Reshaping a minibinder against DNA recombination-mediator protein A

The target was DNA recombination-mediator protein A, or possibly one domain of it: MTRDVAITGTRSTAHRDLTSYAELFANYLHLFADADAHFYVGGAKGIDSLSLLWLAGNTEARITIVVPGTVQQQPAEARQAITRSRSRITEVIELRAEQLRTPAFHARNRWMVDHSDMVIGFPLAGTHRTSGTWQTLDYAAQQVKPHLIVPV

The starting design was a minibinder of 91 residues: MTEEQPLEIFAKHAKIVLSLLGADDVDAEVRSEDGGRLLVVVVYPEDRSEDSSVFSDEFRSGLTFVLREQVKVENPGQSVRVEFAPGSARQ

Predicted starting complex, target first:
Amino acid sequence: MTRDVAITGTRSTAHRDLTSYAELFANYLHLFADADAHFYVGGAKGIDSLSLLWLAGNTEARITIVVPGTVQQQPAEARQAITRSRSRITEVIELRAEQLRTPAFHARNRWMVDHSDMVIGFPLAGTHRTSGTWQTLDYAAQQVKPHLIVPV
Amino acid sequence: MTEEQPLEIFAKHAKIVLSLLGADDVDAEVRSEDGGRLLVVVVYPEDRSEDSSVFSDEFRSGLTFVLREQVKVENPGQSVRVEFAPGSARQ
Repeated sequence: MTRDVAITGTRSTAHRDLTSYAELFANYLHLFADADAHFYVGGAKGIDSLSLLWLAGNTEARITIVVPGTVQQQPAEARQAITRSRSRITEVIELRAEQLRTPAFHARNRWMVDHSDMVIGFPLAGTHRTSGTWQTLDYAAQQVKPHLIVPV
Repeated sequence: MTEEQPLEIFAKHAKIVLSLLGADDVDAEVRSEDGGRLLVVVVYPEDRSEDSSVFSDEFRSGLTFVLREQVKVENPGQSVRVEFAPGSARQ
């Protein structure tokens, strides 16, 4: 049985060191990352790039990258993470939105949730739930899909 | 806040996460203990062995960590204990 897991998270990751993120992923992703696991990662900077690098280096899970436009349109950090992980990425899905604005990012997020059994979200810690990460987590809740919330 | 809301939310998510980890026949029951700690009982069929991923020390520790942290998102400061029991342990 395949376990499809969507990862979503903040693009703002400079406030923690890389070792902290690696420990976080070991604690939260390892449990779900057996040989039958398939992770969907959004191809943005921050959590998307860090989790991609961690999954590629530490698991045998399948990895699919989902971007709202094309890989070329992603920031350099994300393109570099994808390049470094190329041999571990099963598929890159380019949704090819005409404009990379909020609706395109929300559509990519909904696509990932719709194709997954569960969501693990890494929102920026704080008192307000207004980010795209929270849009994804709220959508998962609306679809009655299991989700974990891991503030960073 | 009441202990009943964390129990209902946590039990729902725990049951679904456990099902996704490979066992529709594994269940989770959540109770309050004396002193306000939540007890999560993971109930597995008697015919599952210690070799299943549900029973390994690494799996138990990982699942316990995740369950505790998810309760903290909804109810910071709430303590949680996780127990694994075979058969019809429904208490």

The site on the target combined a helical patch, bearing Y28, L31 and F32, with a neighbouring stretch of loop and strand from P146 to P151. Much of this surface was nonpolar, as was nearby M118, while R3 and D117 added charge. The binder's first helix presented H13, I16, V17, L20 and L21. Its second presented F59, F65, V66, E69 and Q70, followed by V73 in a loop.

All structures here were computer models, and the effects on binding were predicted from them rather than measured. Each mutant was made from the best design so far, the incumbent, and compared with it.

1. The first mutant combined V17I in the first helix with G62S and V66I in the second, and was predicted to stabilize the complex greatly. Both isoleucines kept the partners of the valines they replaced: target F32 for position 17, and target Y28 and L148 for position 66. S62 rested against target L31, which glycine had only grazed. Slightly larger side chains may have filled the nonpolar surface better, though this mutant could not apportion the credit. All three replacements were carried forward.

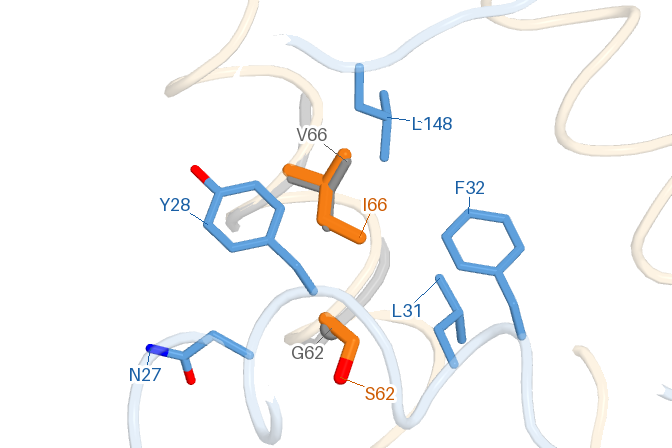
V66I and G62S are shown near target Y28, L31, F32 and L148, with old side chains in gray, new ones in orange and target residues in blue. Dashes in these pictures mark polar contacts in a single prediction; the discussion ignores those that don't recur across predictions.

2. L20R, in the first helix, was predicted to destabilize the complex. Arginine preserved the backbone hydrogen bond to target R3 and the contacts with target D117 and M118, but gave up target P146. Binder F59 also left target L31. Despite the nearby aspartate, this spot seemed to suit a compact hydrophobic side chain better than a long, positively charged one.

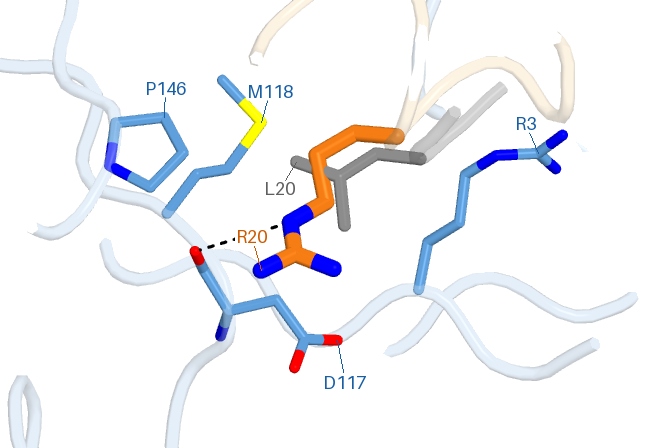
L20R is shown with target R3, D117, M118 and P146.

3. Shortening a second-helix side chain with Q70N also destabilized the modelled complex. Glutamine had lain against target L148 and hydrogen-bonded to the backbone of target I149, whereas asparagine only skimmed these residues and target Y28. Since both side chains end in an amide, the likely problem was reach.

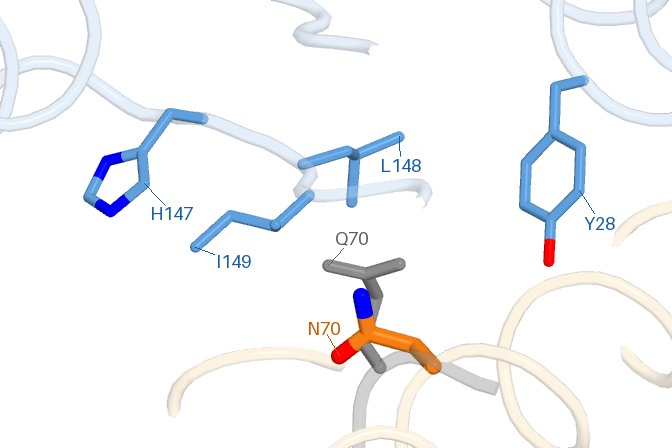
Q70N appears beside target Y28, H147, L148 and I149.

4. I66V restored the starting residue at this second-helix position, and the prediction was a less stable complex. Valine still met target Y28 and L148 and even added target L31, so the contacts alone did not explain the result. Isoleucine's extra carbon may have given a snugger fit, and the reversal suggested that V66I had contributed to the first mutant's gain.

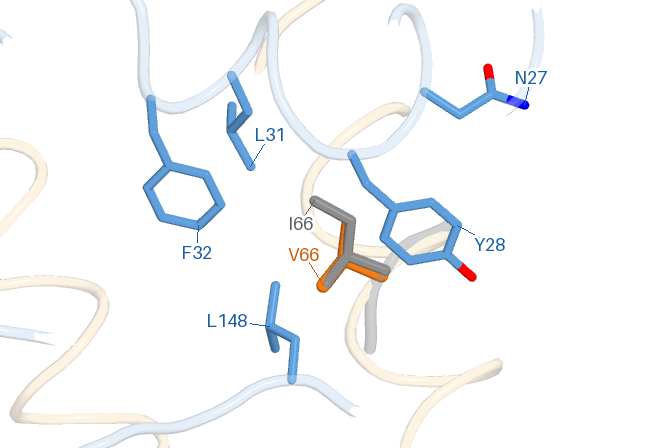
I66V is drawn among target N27, Y28, L31, F32 and L148.

5. E69L, late in the second helix, was predicted to destabilize the complex severely. Glutamate had leaned on target Y28, but the leucine mutant could not be placed reliably on the target, leaving its contacts uncertain. One possible explanation was that a carboxylate suited the surroundings of the tyrosine's hydroxyl group in a way that leucine could not.

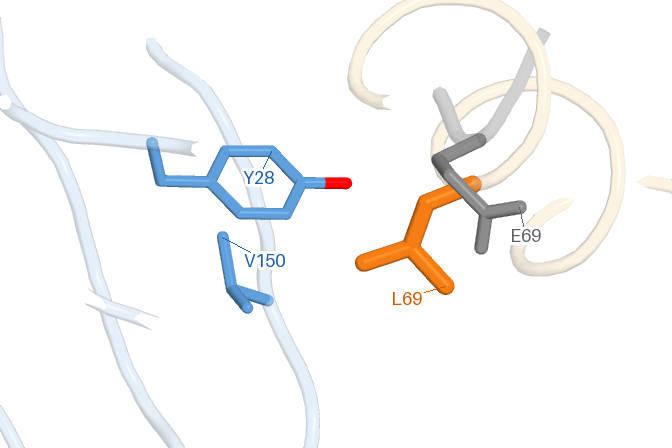
E69L is shown next to target Y28 and V150.

6. A large predicted destabilization followed L63Q, also in the second helix. Old and new side chains alike made only glancing contact with target L31, yet binder E69 lost its contact with target Y28. The effect may therefore have been indirect: leucine could have helped seat the helix within the binder, a job for which polar glutamine is less suited.

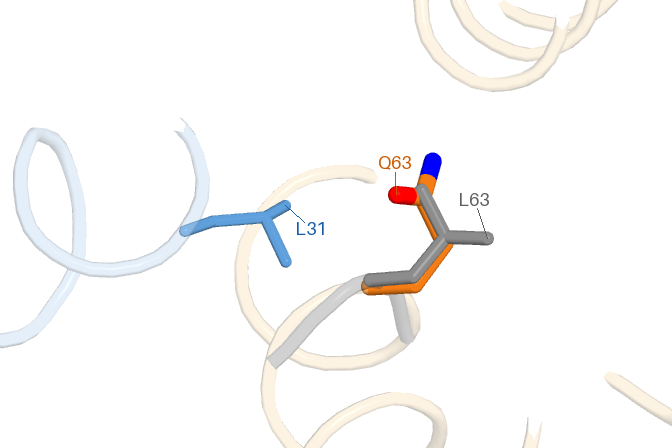
L63Q appears with target L31.

7. Three second-helix replacements, E58D, E69N and Q70N, were together predicted to destabilize the complex strongly. Position 58 lost its faint touch on target H30, while N69 stayed against target Y28. N70 reached target L148 but lacked the hydrogen bond to the target I149 backbone. Every side chain had become shorter, which may have loosened the fit. Q70N had been unfavorable alone, but the shares of the other two were unresolved.

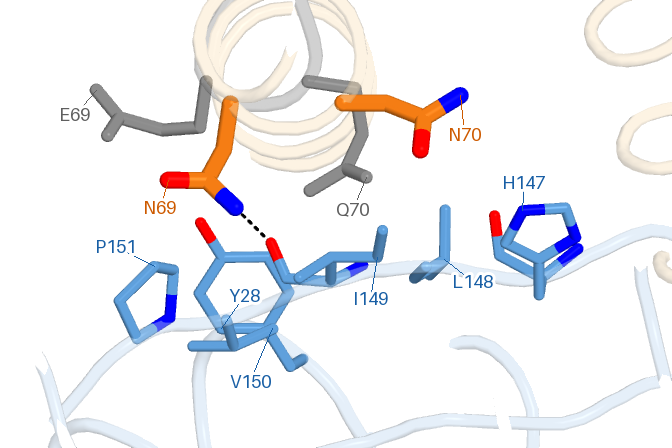
Q70N and E69N are shown with target Y28 and the target stretch from H147 to P151.

8. The next mutant carried L20E in the first helix with S62M and Q70D in the second, and its computed complex was far less stable. The old residues had engaged target R3, D117, M118 and P146 from position 20, L31 from 62, and L148 and I149 from 70. No trustworthy arrangement emerged for the new ones. Negative charge near target D117 or L148 was a plausible liability, as was extra bulk at 62, but no single cause could be identified.

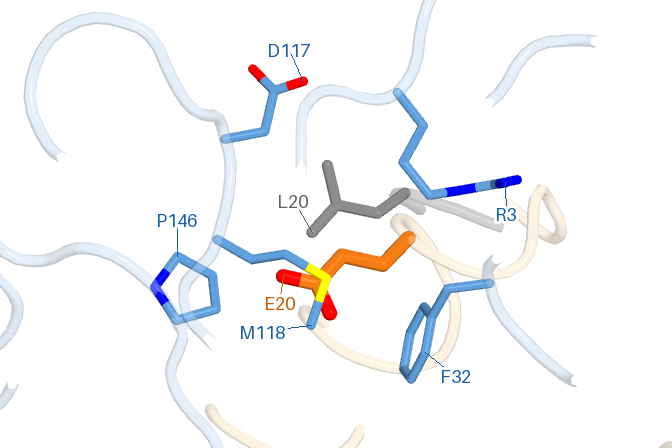
L20E is laid onto the earlier design's pose, near target R3, F32, D117, M118 and P146.

9. I66T put a small polar residue in the second helix and was predicted to destabilize the complex. The binder shifted: where isoleucine had bridged target Y28 and L148, threonine lay along target H147, L148 and I149, hydrogen-bonding to the I149 backbone. Binder E58 and S62 formed hydrogen bonds with target Y28, and binder F59 moved from target L31 to L148. However, binder I17 left target F32 and binder S62 left target L31. The new polar contacts apparently did not repay the lost packing on the helical patch.

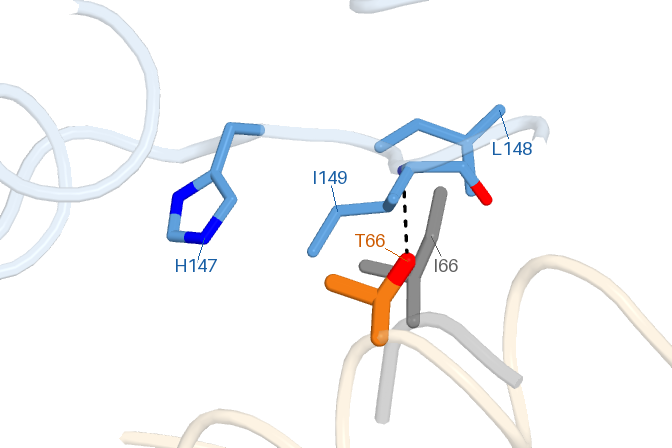
I66T is shown by target H147, L148 and I149, with the old binder laid onto the new pose.

10. Combining I17S in the first helix with E58M and Q70I in the second sharply destabilized the predicted complex. In the incumbent, I17 had met target F32, E58 had brushed target H30, and Q70 had engaged target L148 and I149. The mutant's placement was too uncertain for comparison. Serine may have removed useful hydrophobic surface, and branched isoleucine may have lacked reach at 70, but these effects were not separated.

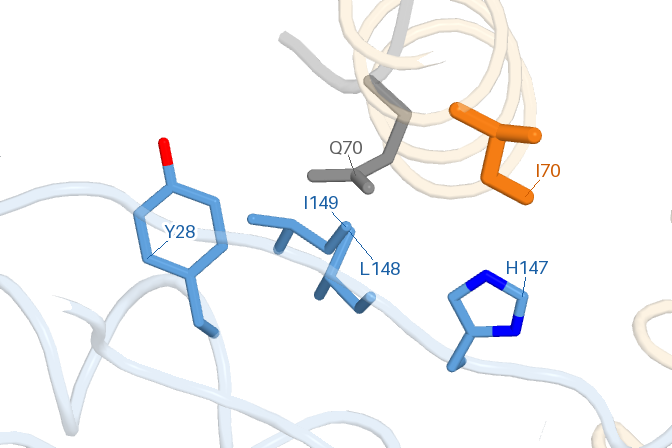
Q70I is drawn beside target Y28, H147, L148 and I149.

11. I17L left the predicted stability of the complex essentially unchanged. From the first helix, leucine maintained the contact with target F32 and added target M118. The position seemed to tolerate a different shape as long as size and hydrophobicity were preserved. With no clear gain, the incumbent kept I17.

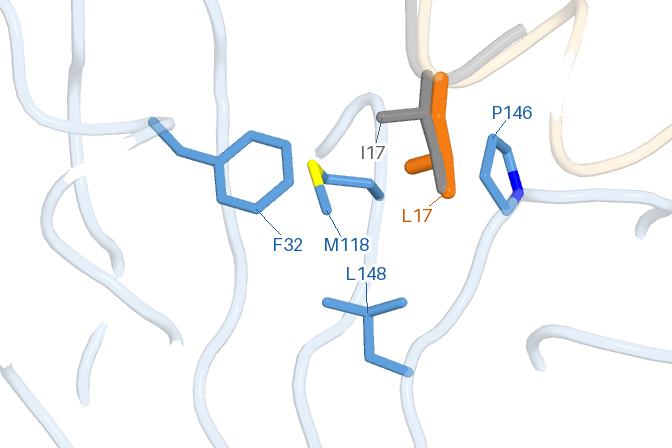
I17L appears among target F32, M118, P146 and L148.

12. Q70M, in the second helix, was predicted to stabilize the complex substantially. Methionine gave up the hydrogen bond to the target I149 backbone, kept target L148 and extended to target P146. Elsewhere, binder H13 gained target V144 and K145, binder I17 traded target F32 for M118, and binder F59 and S62 came away from target L31. A long, flexible, nonpolar side chain probably matched the proline and leucine better than an amide did, and the wider rearrangement may have helped. This mutant became the incumbent.

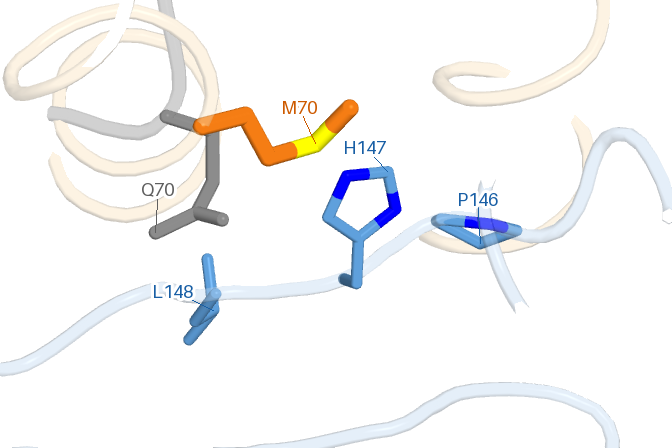
Q70M is shown by target P146, H147 and L148, with the old binder laid onto the new pose.

13. With F65K in the second helix, the modelled complex was heavily destabilized. Phenylalanine had covered both Y28 and L31 of the target, while lysine retained only Y28. Binder I17 and S62 regained target F32 and L31, respectively, without rescuing the mutant. A broad aromatic face seemed a better partner for this patch than a slender, charged chain.

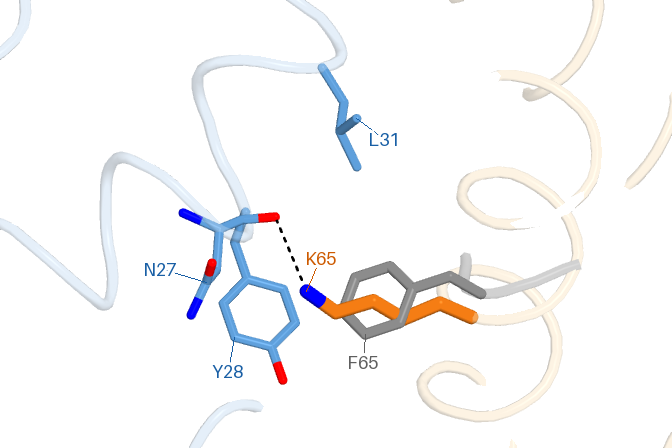
F65K is drawn with target N27, Y28 and L31.

14. I16W enlarged a first-helix side chain and was predicted to destabilize the complex greatly. Isoleucine had touched target D117 and P146, whereas tryptophan touched target K145 and P146. Binder I17, F59 and S62 returned to the helical patch, but binder L20, F65 and V73 lost target F32, L31 and P151, respectively. Such scattered changes suggested that the bulky ring had disturbed the seating of both helices.

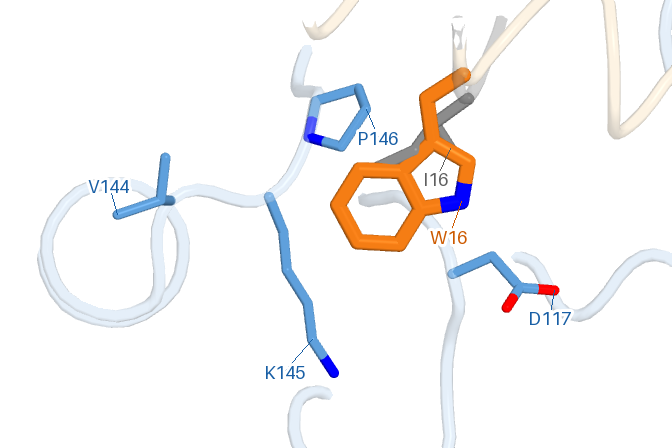
I16W appears near target D117, V144, K145 and P146.

15. D47S, in a loop, came with the second-helix reversions I66V and M70Q, and the predicted destabilization was large. Position 47 had no lasting contact with the target in either form. Where I66 had met target L31, F32 and L148, valine met Y28 and L31. Q70 recovered its hydrogen bond to target I149 but lost target P146. Binder E69 no longer hydrogen-bonded to target Y28, and binder I17 and V73 left target M118 and P151, respectively. Earlier single replacements pointed to the reversions as the likely cause, although D47S could not be excluded.

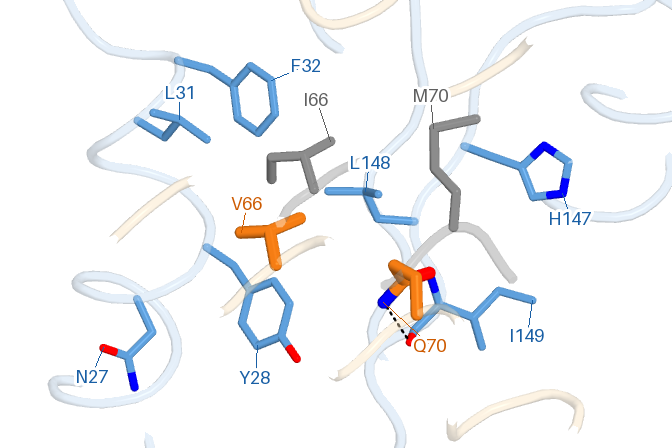
I66V and M70Q are shown with target residues including Y28, L31, F32, L148 and I149.

16. Trimming a first-helix side chain with I17A was predicted to destabilize the complex by a wide margin. Isoleucine had nestled against target M118 and P146, but alanine managed only a light touch on target F32. Binder F65, I66 and V73 lost target L31, L148 and P151, respectively, and new contacts from binder S62 and V73 did not compensate. Given that leucine had been tolerated, the likely shortfall was hydrophobic volume.

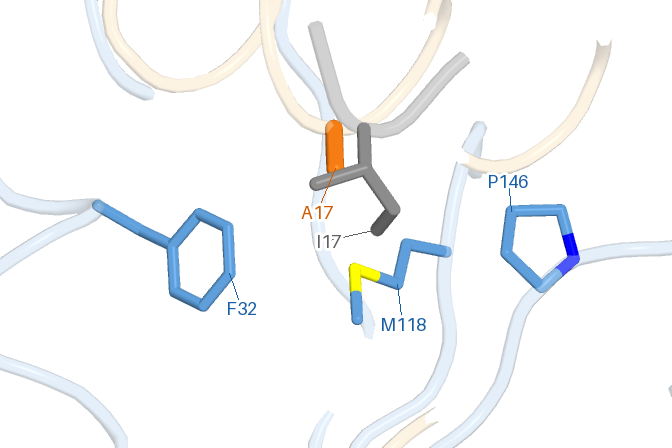
I17A is drawn beside target F32, M118 and P146.

The best design overall was mutant 12, which carried V17I, G62S, V66I and Q70M. Its complex was predicted to be far more stable than that of the starting design, and its interface was modelled with confidence.

Its sequence was: MTEEQPLEIFAKHAKIILSLLGADDVDAEVRSEDGGRLLVVVVYPEDRSEDSSVFSDEFRSSLTFILREMVKVENPGQSVRVEFAPGSARQ

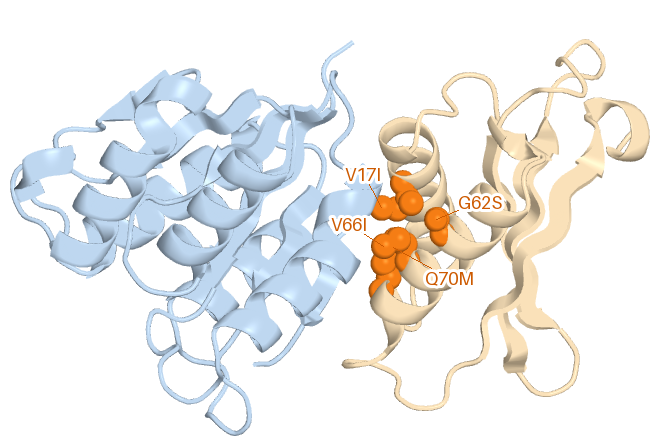
The whole final complex is shown with the target in pale blue, the binder in pale orange and the side chains changed from the start as orange spheres.

Against this target, the predictions favored two helices presenting well-fitted hydrophobic side chains. On the binder's first helix, that meant isoleucine at 16 against target D117 and P146, isoleucine or leucine at 17 near target M118, and leucines at 20 and 21 by target F32. On the second, it meant phenylalanine at 65 over target Y28 and L31, isoleucine at 66 between target L31, F32 and L148, and methionine at 70 reaching target P146 and L148. Leucine was preferred to glutamine at 63 despite little direct contact, while serine at 62 was never tested alone.

Polar contacts complemented this core. The predictions favored keeping binder E69, which hydrogen-bonded to target Y28. The final model also had salt bridges from binder D24 to target R3 and from binder E74 to target R129, though neither was probed. The replacements to avoid were those that put charge at binder position 20 or 65, a bulky ring at 16, leucine at 69, or a smaller side chain at 17, 66 or 70. At both 66 and 70, the predictions preferred good nonpolar packing to a hydrogen bond with the target's backbone.